# Designing a minibinder against holo-ACP synthase

We start with an 88-residue minibinder that lays a helix and the following loop across its target, holo-ACP synthase from a Chloroflexota bacterium.

Starting design: GVDVSKLTFDELMERFKSEKAREKFKKILEKYGFPMEDLDAEDAAFMLFGMTRDMPIRPYTEDMTDEQKEKFKEDANKMIEEIDKENQ

Target: MPQPSGWGAGNTRQTKSPVTQHMDRLEVRTGIDLVRLAEFQHSLQDGGEALLRRLFHPSEVQGASVERLAGIFAAKEAAYKALSLPKGDWHVIEIRYTPDGKPSLAFGPEYDASRVVSCDLSISHHGEYVVASVVALLRA

The two are predicted to dock like this:
Amino acid sequence: MPQPSGWGAGNTRQTKSPVTQHMDRLEVRTGIDLVRLAEFQHSLQDGGEALLRRLFHPSEVQGASVERLAGIFAAKEAAYKALSLPKGDWHVIEIRYTPDGKPSLAFGPEYDASRVVSCDLSISHHGEYVVASVVALLRA
Amino acid sequence: GVDVSKLTFDELMERFKSEKAREKFKKILEKYGFPMEDLDAEDAAFMLFGMTRDMPIRPYTEDMTDEQKEKFKEDANKMIEEIDKENQ
Repeated sequence: MPQPSGWGAGNTRQTKSPVTQHMDRLEVRTGIDLVRLAEFQHSLQDGGEALLRRLFHPSEVQGASVERLAGIFAAKEAAYKALSLPKGDWHVIEIRYTPDGKPSLAFGPEYDASRVVSCDLSISHHGEYVVASVVALLRA
Repeated sequence: GVDVSKLTFDELMERFKSEKAREKFKKILEKYGFPMEDLDAEDAAFMLFGMTRDMPIRPYTEDMTDEQKEKFKEDANKMIEEIDKENQ
């Protein structure tokens, strides 16, 4: 199964292991983050382009509403909680949208995703809030 | 007084162009468990911006209690006042 250089979906496991191979311990990790839209918008206004550049990939910003950026931010925060990602590196994850508009999480080449069996996310918006949830299944 | 959570990112970066200002901030960071060997102006501004907003930017604040966050903000406000007085 070919992989794109450096980027892939959160679930890329293929195994041909016989029954006698030592079974890996599986670990379920979760992260959730809630963002109040007004506070997020205020932070973006005060942060300007410098903040946007530190928090988001250009692909995430292009054409995005404040609501979408808040969802991406919440998704990245949830992912940091679930995956214990390196502090300060907000570009290790990219949130991508399928043609159907569904969000997905991609890992950058600097993140070793070999332990990630499956990783998925959900983003929801209601009223003043956006919430994101990430669930990951990892090999121990 | 000064409310650091009302300053823009660029306003923070401007203050942290001063090495003396960055040294003051390093001492605060060390006090709260974030010792830093090197800290350029943009990194300092990003950390302070993220640590003092109502929507804190992980990973810097996840281990801090609400009381610690308030005390950190008080220390940061005093630091900015000191920096601003020294630049007059």

Every structure here is predicted, and every effect comes from scoring a modelled interface, with nothing measured.

From the binder's third helix, Phe46 and Phe49 rest around target Leu51, while Glu42 and Asp43 form salt bridges with target Arg54. Phe9, in the first helix, makes a backbone hydrogen bond to target Asp46. The loop from Arg53 to Pro59 reaches across target Phe73, Glu77 and Trp90. Residues belong to the binder unless marked as the target's.

(1) Asp54→Pro, Met55→His and Arg58→Tyr together come out ahead in the prediction. Pro54 rests against target Glu39, where aspartate put like charges together. His55 trades contact with target Phe40 for a hydrogen bond to target Asp33. Tyr58 gives up a salt bridge with target Glu77 but lies against target Tyr80 and Lys81, removing a positive charge beside that lysine. Less repulsion plausibly helps, though no substitution is isolated. This becomes the running best.

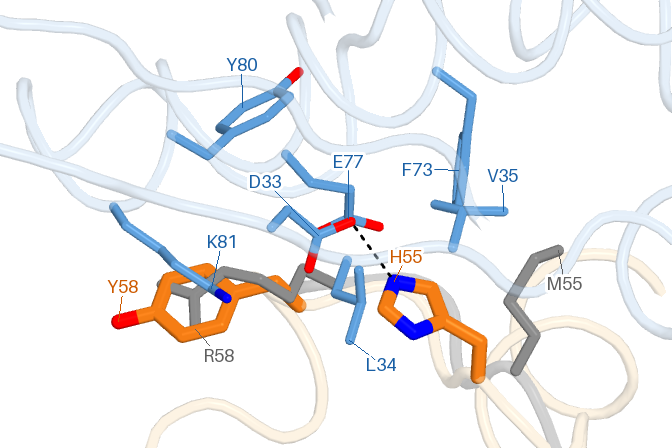
Met55→His and Arg58→Tyr near target Asp33, Tyr80 and Lys81, with old side chains gray, new ones orange and target residues blue. The close-ups each come from a single predicted structure, whose polar contacts are dashed; the text follows the consensus of the predictions, so the two can differ.

(2) With Asp43→Met and Tyr58→Gln, predicted binding is much weaker than for the running best. Methionine cannot keep the salt bridge to target Arg54. Gln58 leaves target Glu77, Tyr80 and Lys81 and only grazes target Trp90. Either loss could matter.

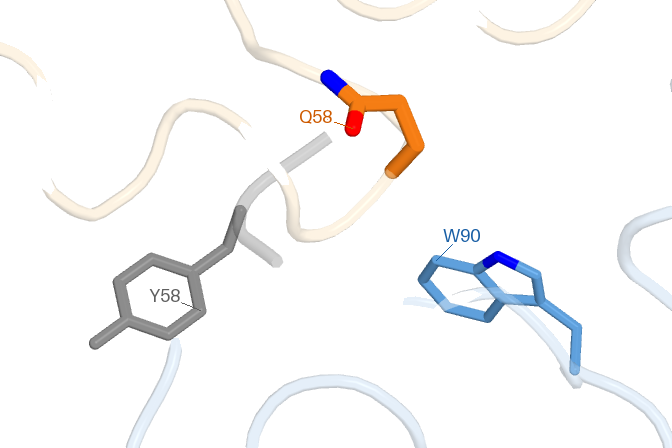
Tyr58→Gln near target Trp90, with the old binder laid onto the new pose.

(3) Phe46→Gln and Phe49→His make a candidate far less likely to bind, by the model. It has no reliable placement, so its contacts are unknown. Between them, the phenylalanines cover target Leu51, Leu55 and Trp90, a greasy surface that polar side chains probably suit poorly.

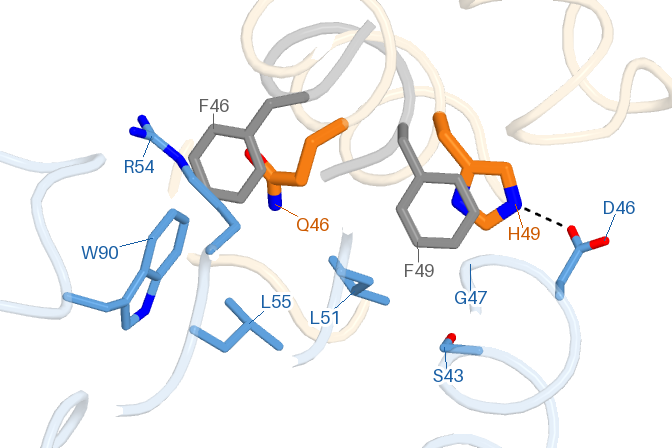
Phe46→Gln and Phe49→His beside target Leu51, Leu55 and Trp90.

(4) Ser5→Ala, Ile57→Val and Tyr60→Leu, all in loops, fall far behind in the prediction. Ala5 loses a faint contact with target Asp46, the shorter Val57 touches target Phe73 instead of target Trp90, and Leu60 meets target Lys87. His55 also loses its bond to target Asp33, suggesting that the loop sits less well.

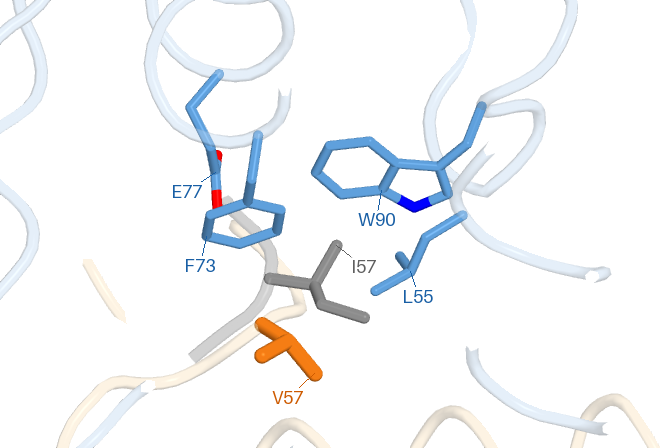
Ile57→Val among target Leu55, Phe73 and Trp90.

(5) Thr61→Pro is predicted to stabilize the complex. Neither residue steadily touches the target, but nearby Ile57 gains a backbone hydrogen bond to target Trp90. Proline restricts the backbone and may set a favorable loop shape, although some contacts go, including Arg53's salt bridge with target Asp46. We carry Pro61 forward.

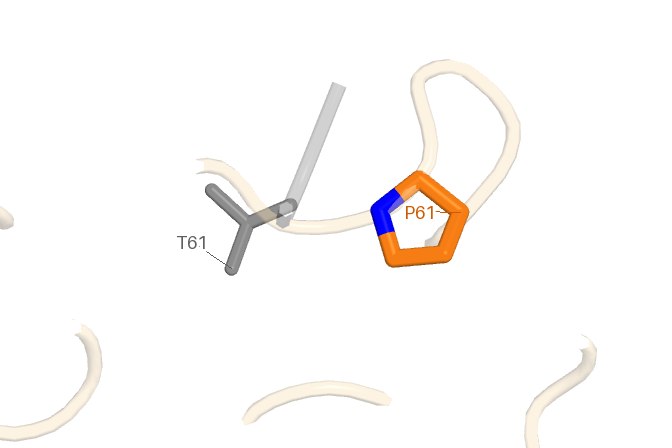
Thr61→Pro, with the old binder laid onto the new pose and no target residue close enough to draw.

(6) The candidate with Glu42→Asp, Phe49→Ser and Ile57→Phe is far inferior by the score, and the model cannot place it with confidence. Aspartate shortens the reach toward target Arg53 and Arg54, serine removes a ring from target Leu51, and phenylalanine may crowd the space by target Phe73 and Trp90.

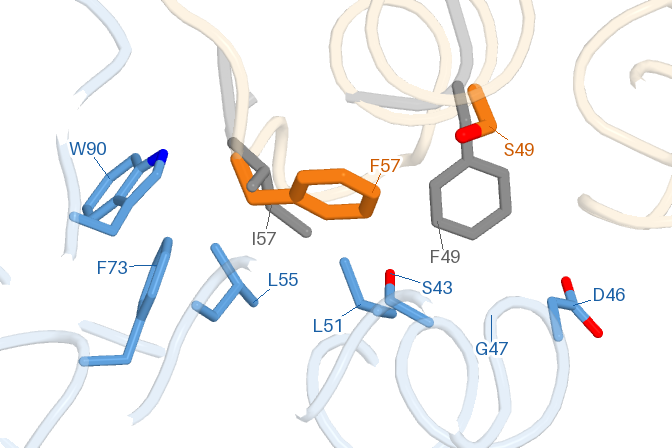
Ile57→Phe and Phe49→Ser near target Leu51, Phe73 and Trp90.

(7) Phe49→His and Pro59→Glu leave predicted binding far weaker, with no dependable pose. In the running best, Phe49 covers target Gly47 and Leu51, and Pro59 leans on target Lys87. Glutamate could in principle pair with that lysine, but it gives up proline's rigidity, while histidine makes the helix face more polar.

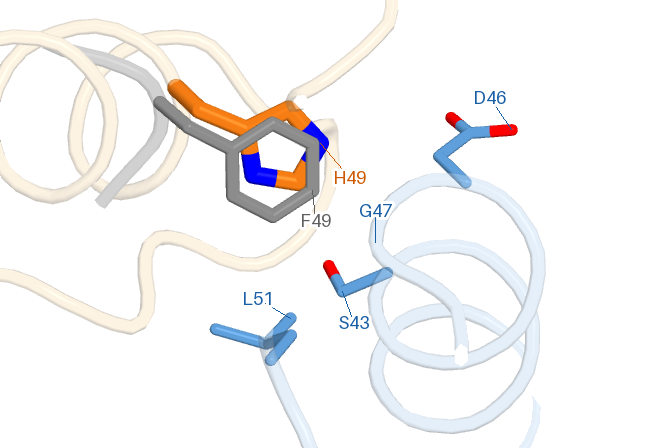
Phe49→His beside target Asp46, Gly47 and Leu51.

(8) Phe9→Val, Glu42→Ile and Arg53→Met are predicted to destabilize the complex greatly. The new arrangement is uncertain, so we reason from the old one. Valine offers less surface to target Gly47, Ala50 and Leu51, isoleucine cannot form salt bridges with target Arg53 and Arg54, and methionine removes the charge beside target Ser43.

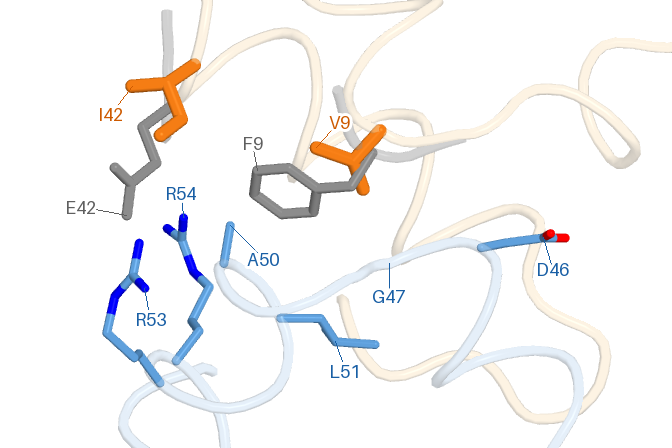
Phe9→Val and Glu42→Ile near target Ala50, Arg53 and Arg54.

(9) Pairing Phe49→His with Ile57→Phe makes binding much less likely, by the model, and again no trustworthy pose emerges. Ile57 nestles among target Leu51, Leu55, Phe73 and Trp90, where a rigid ring may not fit. However, the earlier His49 candidates fare similarly, so we cannot single out Phe57.

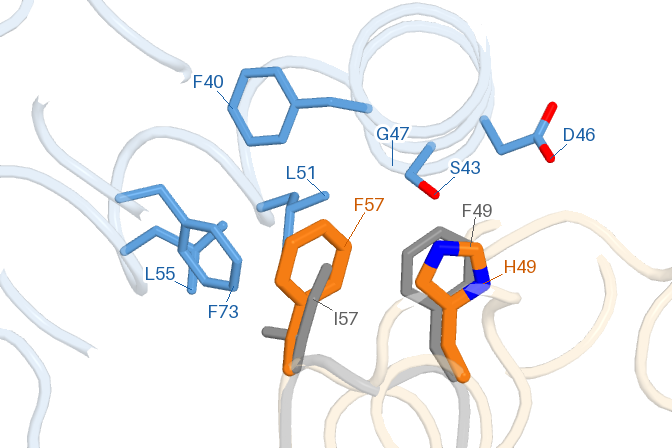
Ile57→Phe and Phe49→His near target Leu51, Leu55 and Phe73.

(10) Glu42→Asp and Tyr58→Leu come out behind in the prediction. The shorter acid keeps its salt bridge to target Arg54 but loses target Arg53. Tyr58 by now rests on target Gly88, whereas Leu58 meets target Tyr80 and makes backbone hydrogen bonds to target Glu77 and Trp90. Meanwhile, Ile57 loses its own bond to that tryptophan and its contact with target Leu51, which may offset the gains.

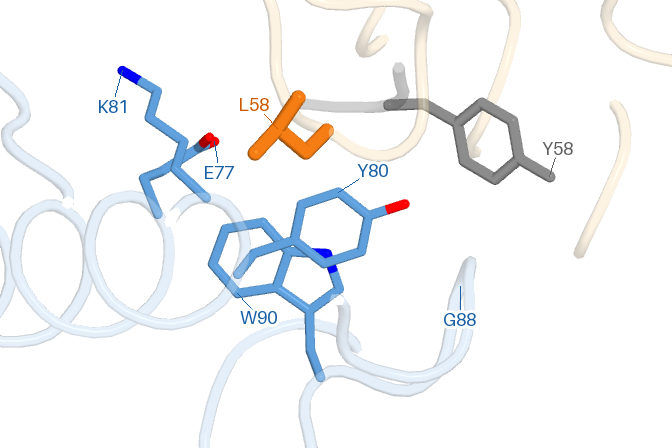
Tyr58→Leu among target Glu77, Tyr80, Gly88 and Trp90.

(11) Arg53→Trp, on its own, is far inferior by the score. Arginine lies against target Ser43, while tryptophan settles on target His42 and Asp46. A bulky, neutral ring is probably a poor substitute for a flexible positive side chain near that aspartate.

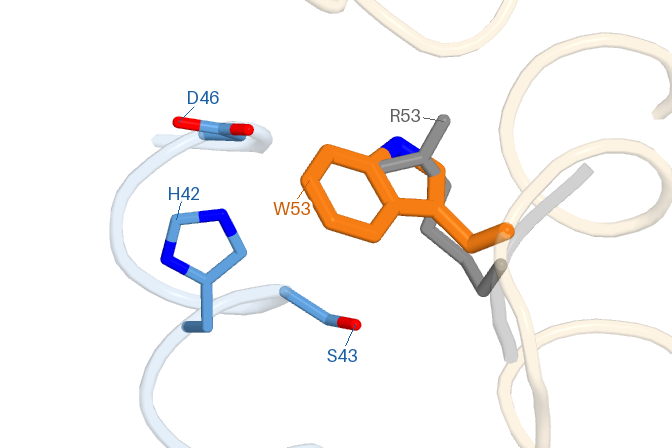
Arg53→Trp beside target His42, Ser43 and Asp46.

(12) With Phe46→Tyr, Arg53→Phe and Pro59→Leu, predicted binding is much weaker and the binder's position is unresolved. Tyrosine adds a hydroxyl to a ring seated on target Leu51, Leu55 and Trp90, position 53 loses its charge, and the loop loses a proline beside target Lys87. Any of these could contribute.

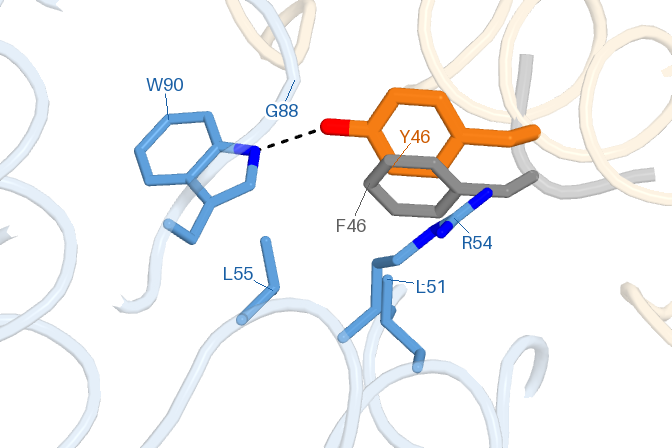
Phe46→Tyr among target Leu51, Arg54, Leu55 and Trp90.

(13) Glu42→Asp and Phe49→Tyr land far behind in the prediction. Asp42 again misses target Arg53. Tyr49 keeps the ring's contacts and adds a hydrogen bond to the backbone of target Ser43, but His55 loses target Asp33 and Ile57 stops packing against target Trp90. Accommodating these substitutions may displace the loop.

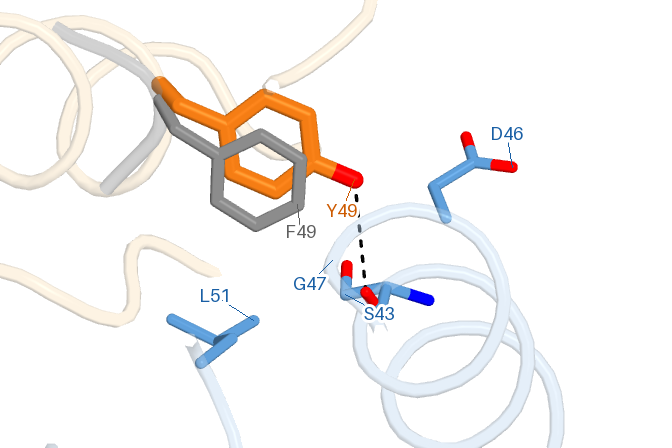
Phe49→Tyr beside target Ser43, Gly47 and Leu51.

(14) Arg53→His is predicted to destabilize the complex sharply. Histidine leaves target Ser43 to hydrogen-bond with target Asp46, while His55 exchanges its bond to target Asp33 for contact with target Val35. As with tryptophan, touching the aspartate seems not to replace arginine's reach and charge.

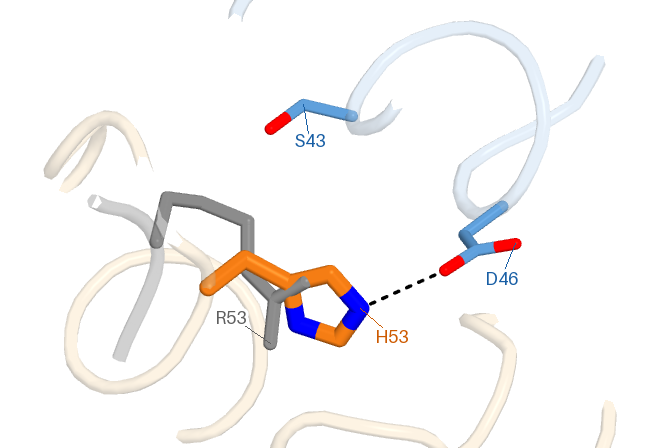
Arg53→His beside target Ser43 and Asp46.

(15) Lys24→Met and Ile57→Leu give stronger predicted binding. Position 24, in the second helix, has no steady target contact either way. Leu57 keeps target Leu51, Leu55 and Phe73 and the backbone bond to target Trp90, while its packing shifts from that tryptophan to target Phe40. Arg53 regains its salt bridge with target Asp46. Leucine's branching may fit better, although its effect is not isolated. Both substitutions join the running best.

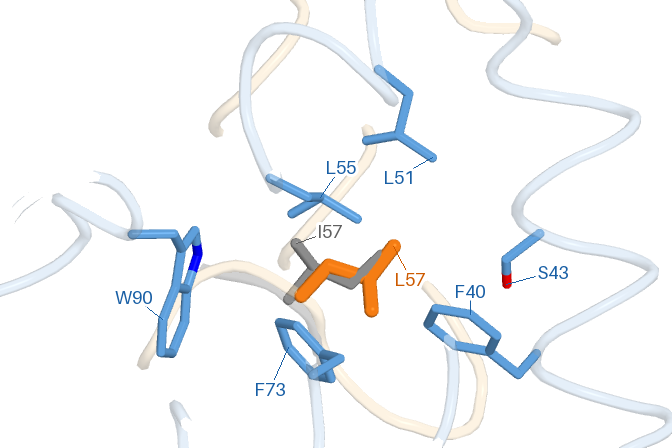
Ile57→Leu among target Phe40, Leu51, Leu55, Phe73 and Trp90.

(16) Glu19→Pro and Asp66→Glu leave the prediction about level. These positions, in the second and fourth helices, make no lasting target contact before or after, which fits the result. Neither substitution is kept.

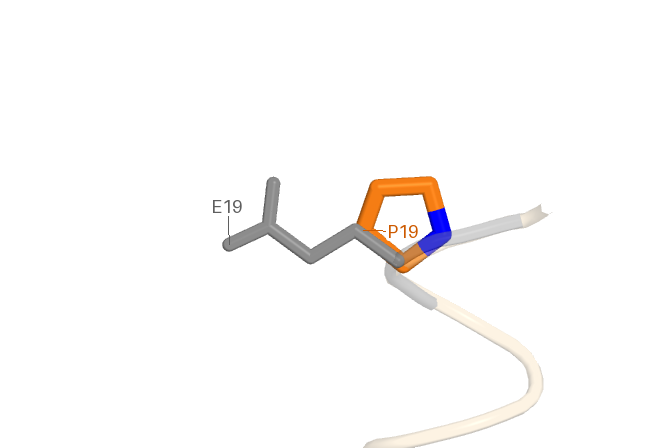
Glu19→Pro, with no target residue close enough to draw.

(17) A candidate carrying Phe49→Met and Tyr58→Phe is far less likely to bind, by the model. Met49 retains target Gly47 and Leu51 but loses target Asp46, and Phe58, lacking the hydroxyl, drifts off target Gly88. Phe9 also loses target Leu51, and Phe46 loses target Trp90, suggesting a looser aromatic cluster.

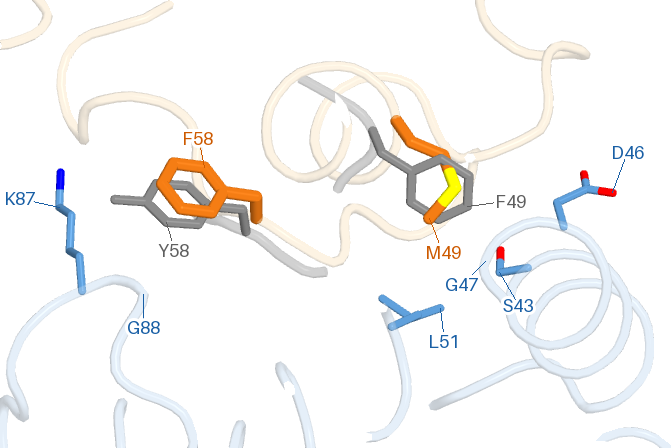
Phe49→Met and Tyr58→Phe near target Asp46, Leu51 and Gly88.

The best design overall is candidate 15, which carries Lys24→Met, Asp54→Pro, Met55→His, Ile57→Leu, Arg58→Tyr and Thr61→Pro. It is far superior to the start by the score, and its interface is modelled with confidence.

Final design: GVDVSKLTFDELMERFKSEKAREMFKKILEKYGFPMEDLDAEDAAFMLFGMTRPHPLYPYPEDMTDEQKEKFKEDANKMIEEIDKENQ

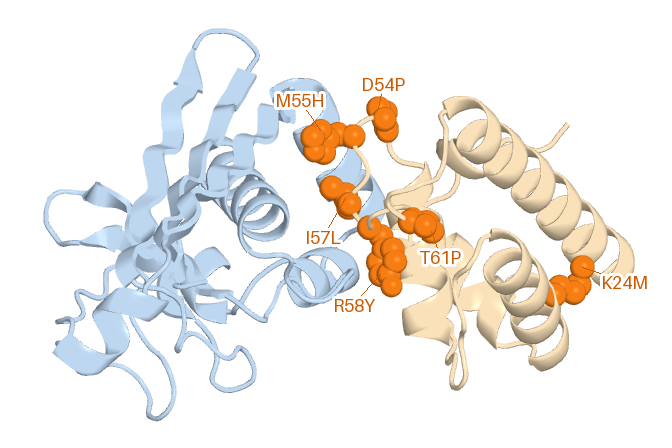
The final complex, with the target pale blue, the binder pale orange and side chains that differ from the start as orange spheres.

So what does this target want? The predictions favor phenylalanines at binder positions 9, 46 and 49 around target Leu51, with leucine at 57 reaching target Phe40 and Phe73. Around that nonpolar center, they favor Glu42 and Asp43 facing target Arg54, Arg53 near target Asp46, and His55 hydrogen-bonding to target Asp33 and Glu77. The preferred loop has Tyr58 and prolines at 54, 59 and 61.

The clearest thing to avoid is replacing Arg53 with a ring. Combined substitutions also argue, less directly, against polar or smaller replacements for the phenylalanines, valine or phenylalanine at 57, and shortening Glu42 or neutralizing either acid.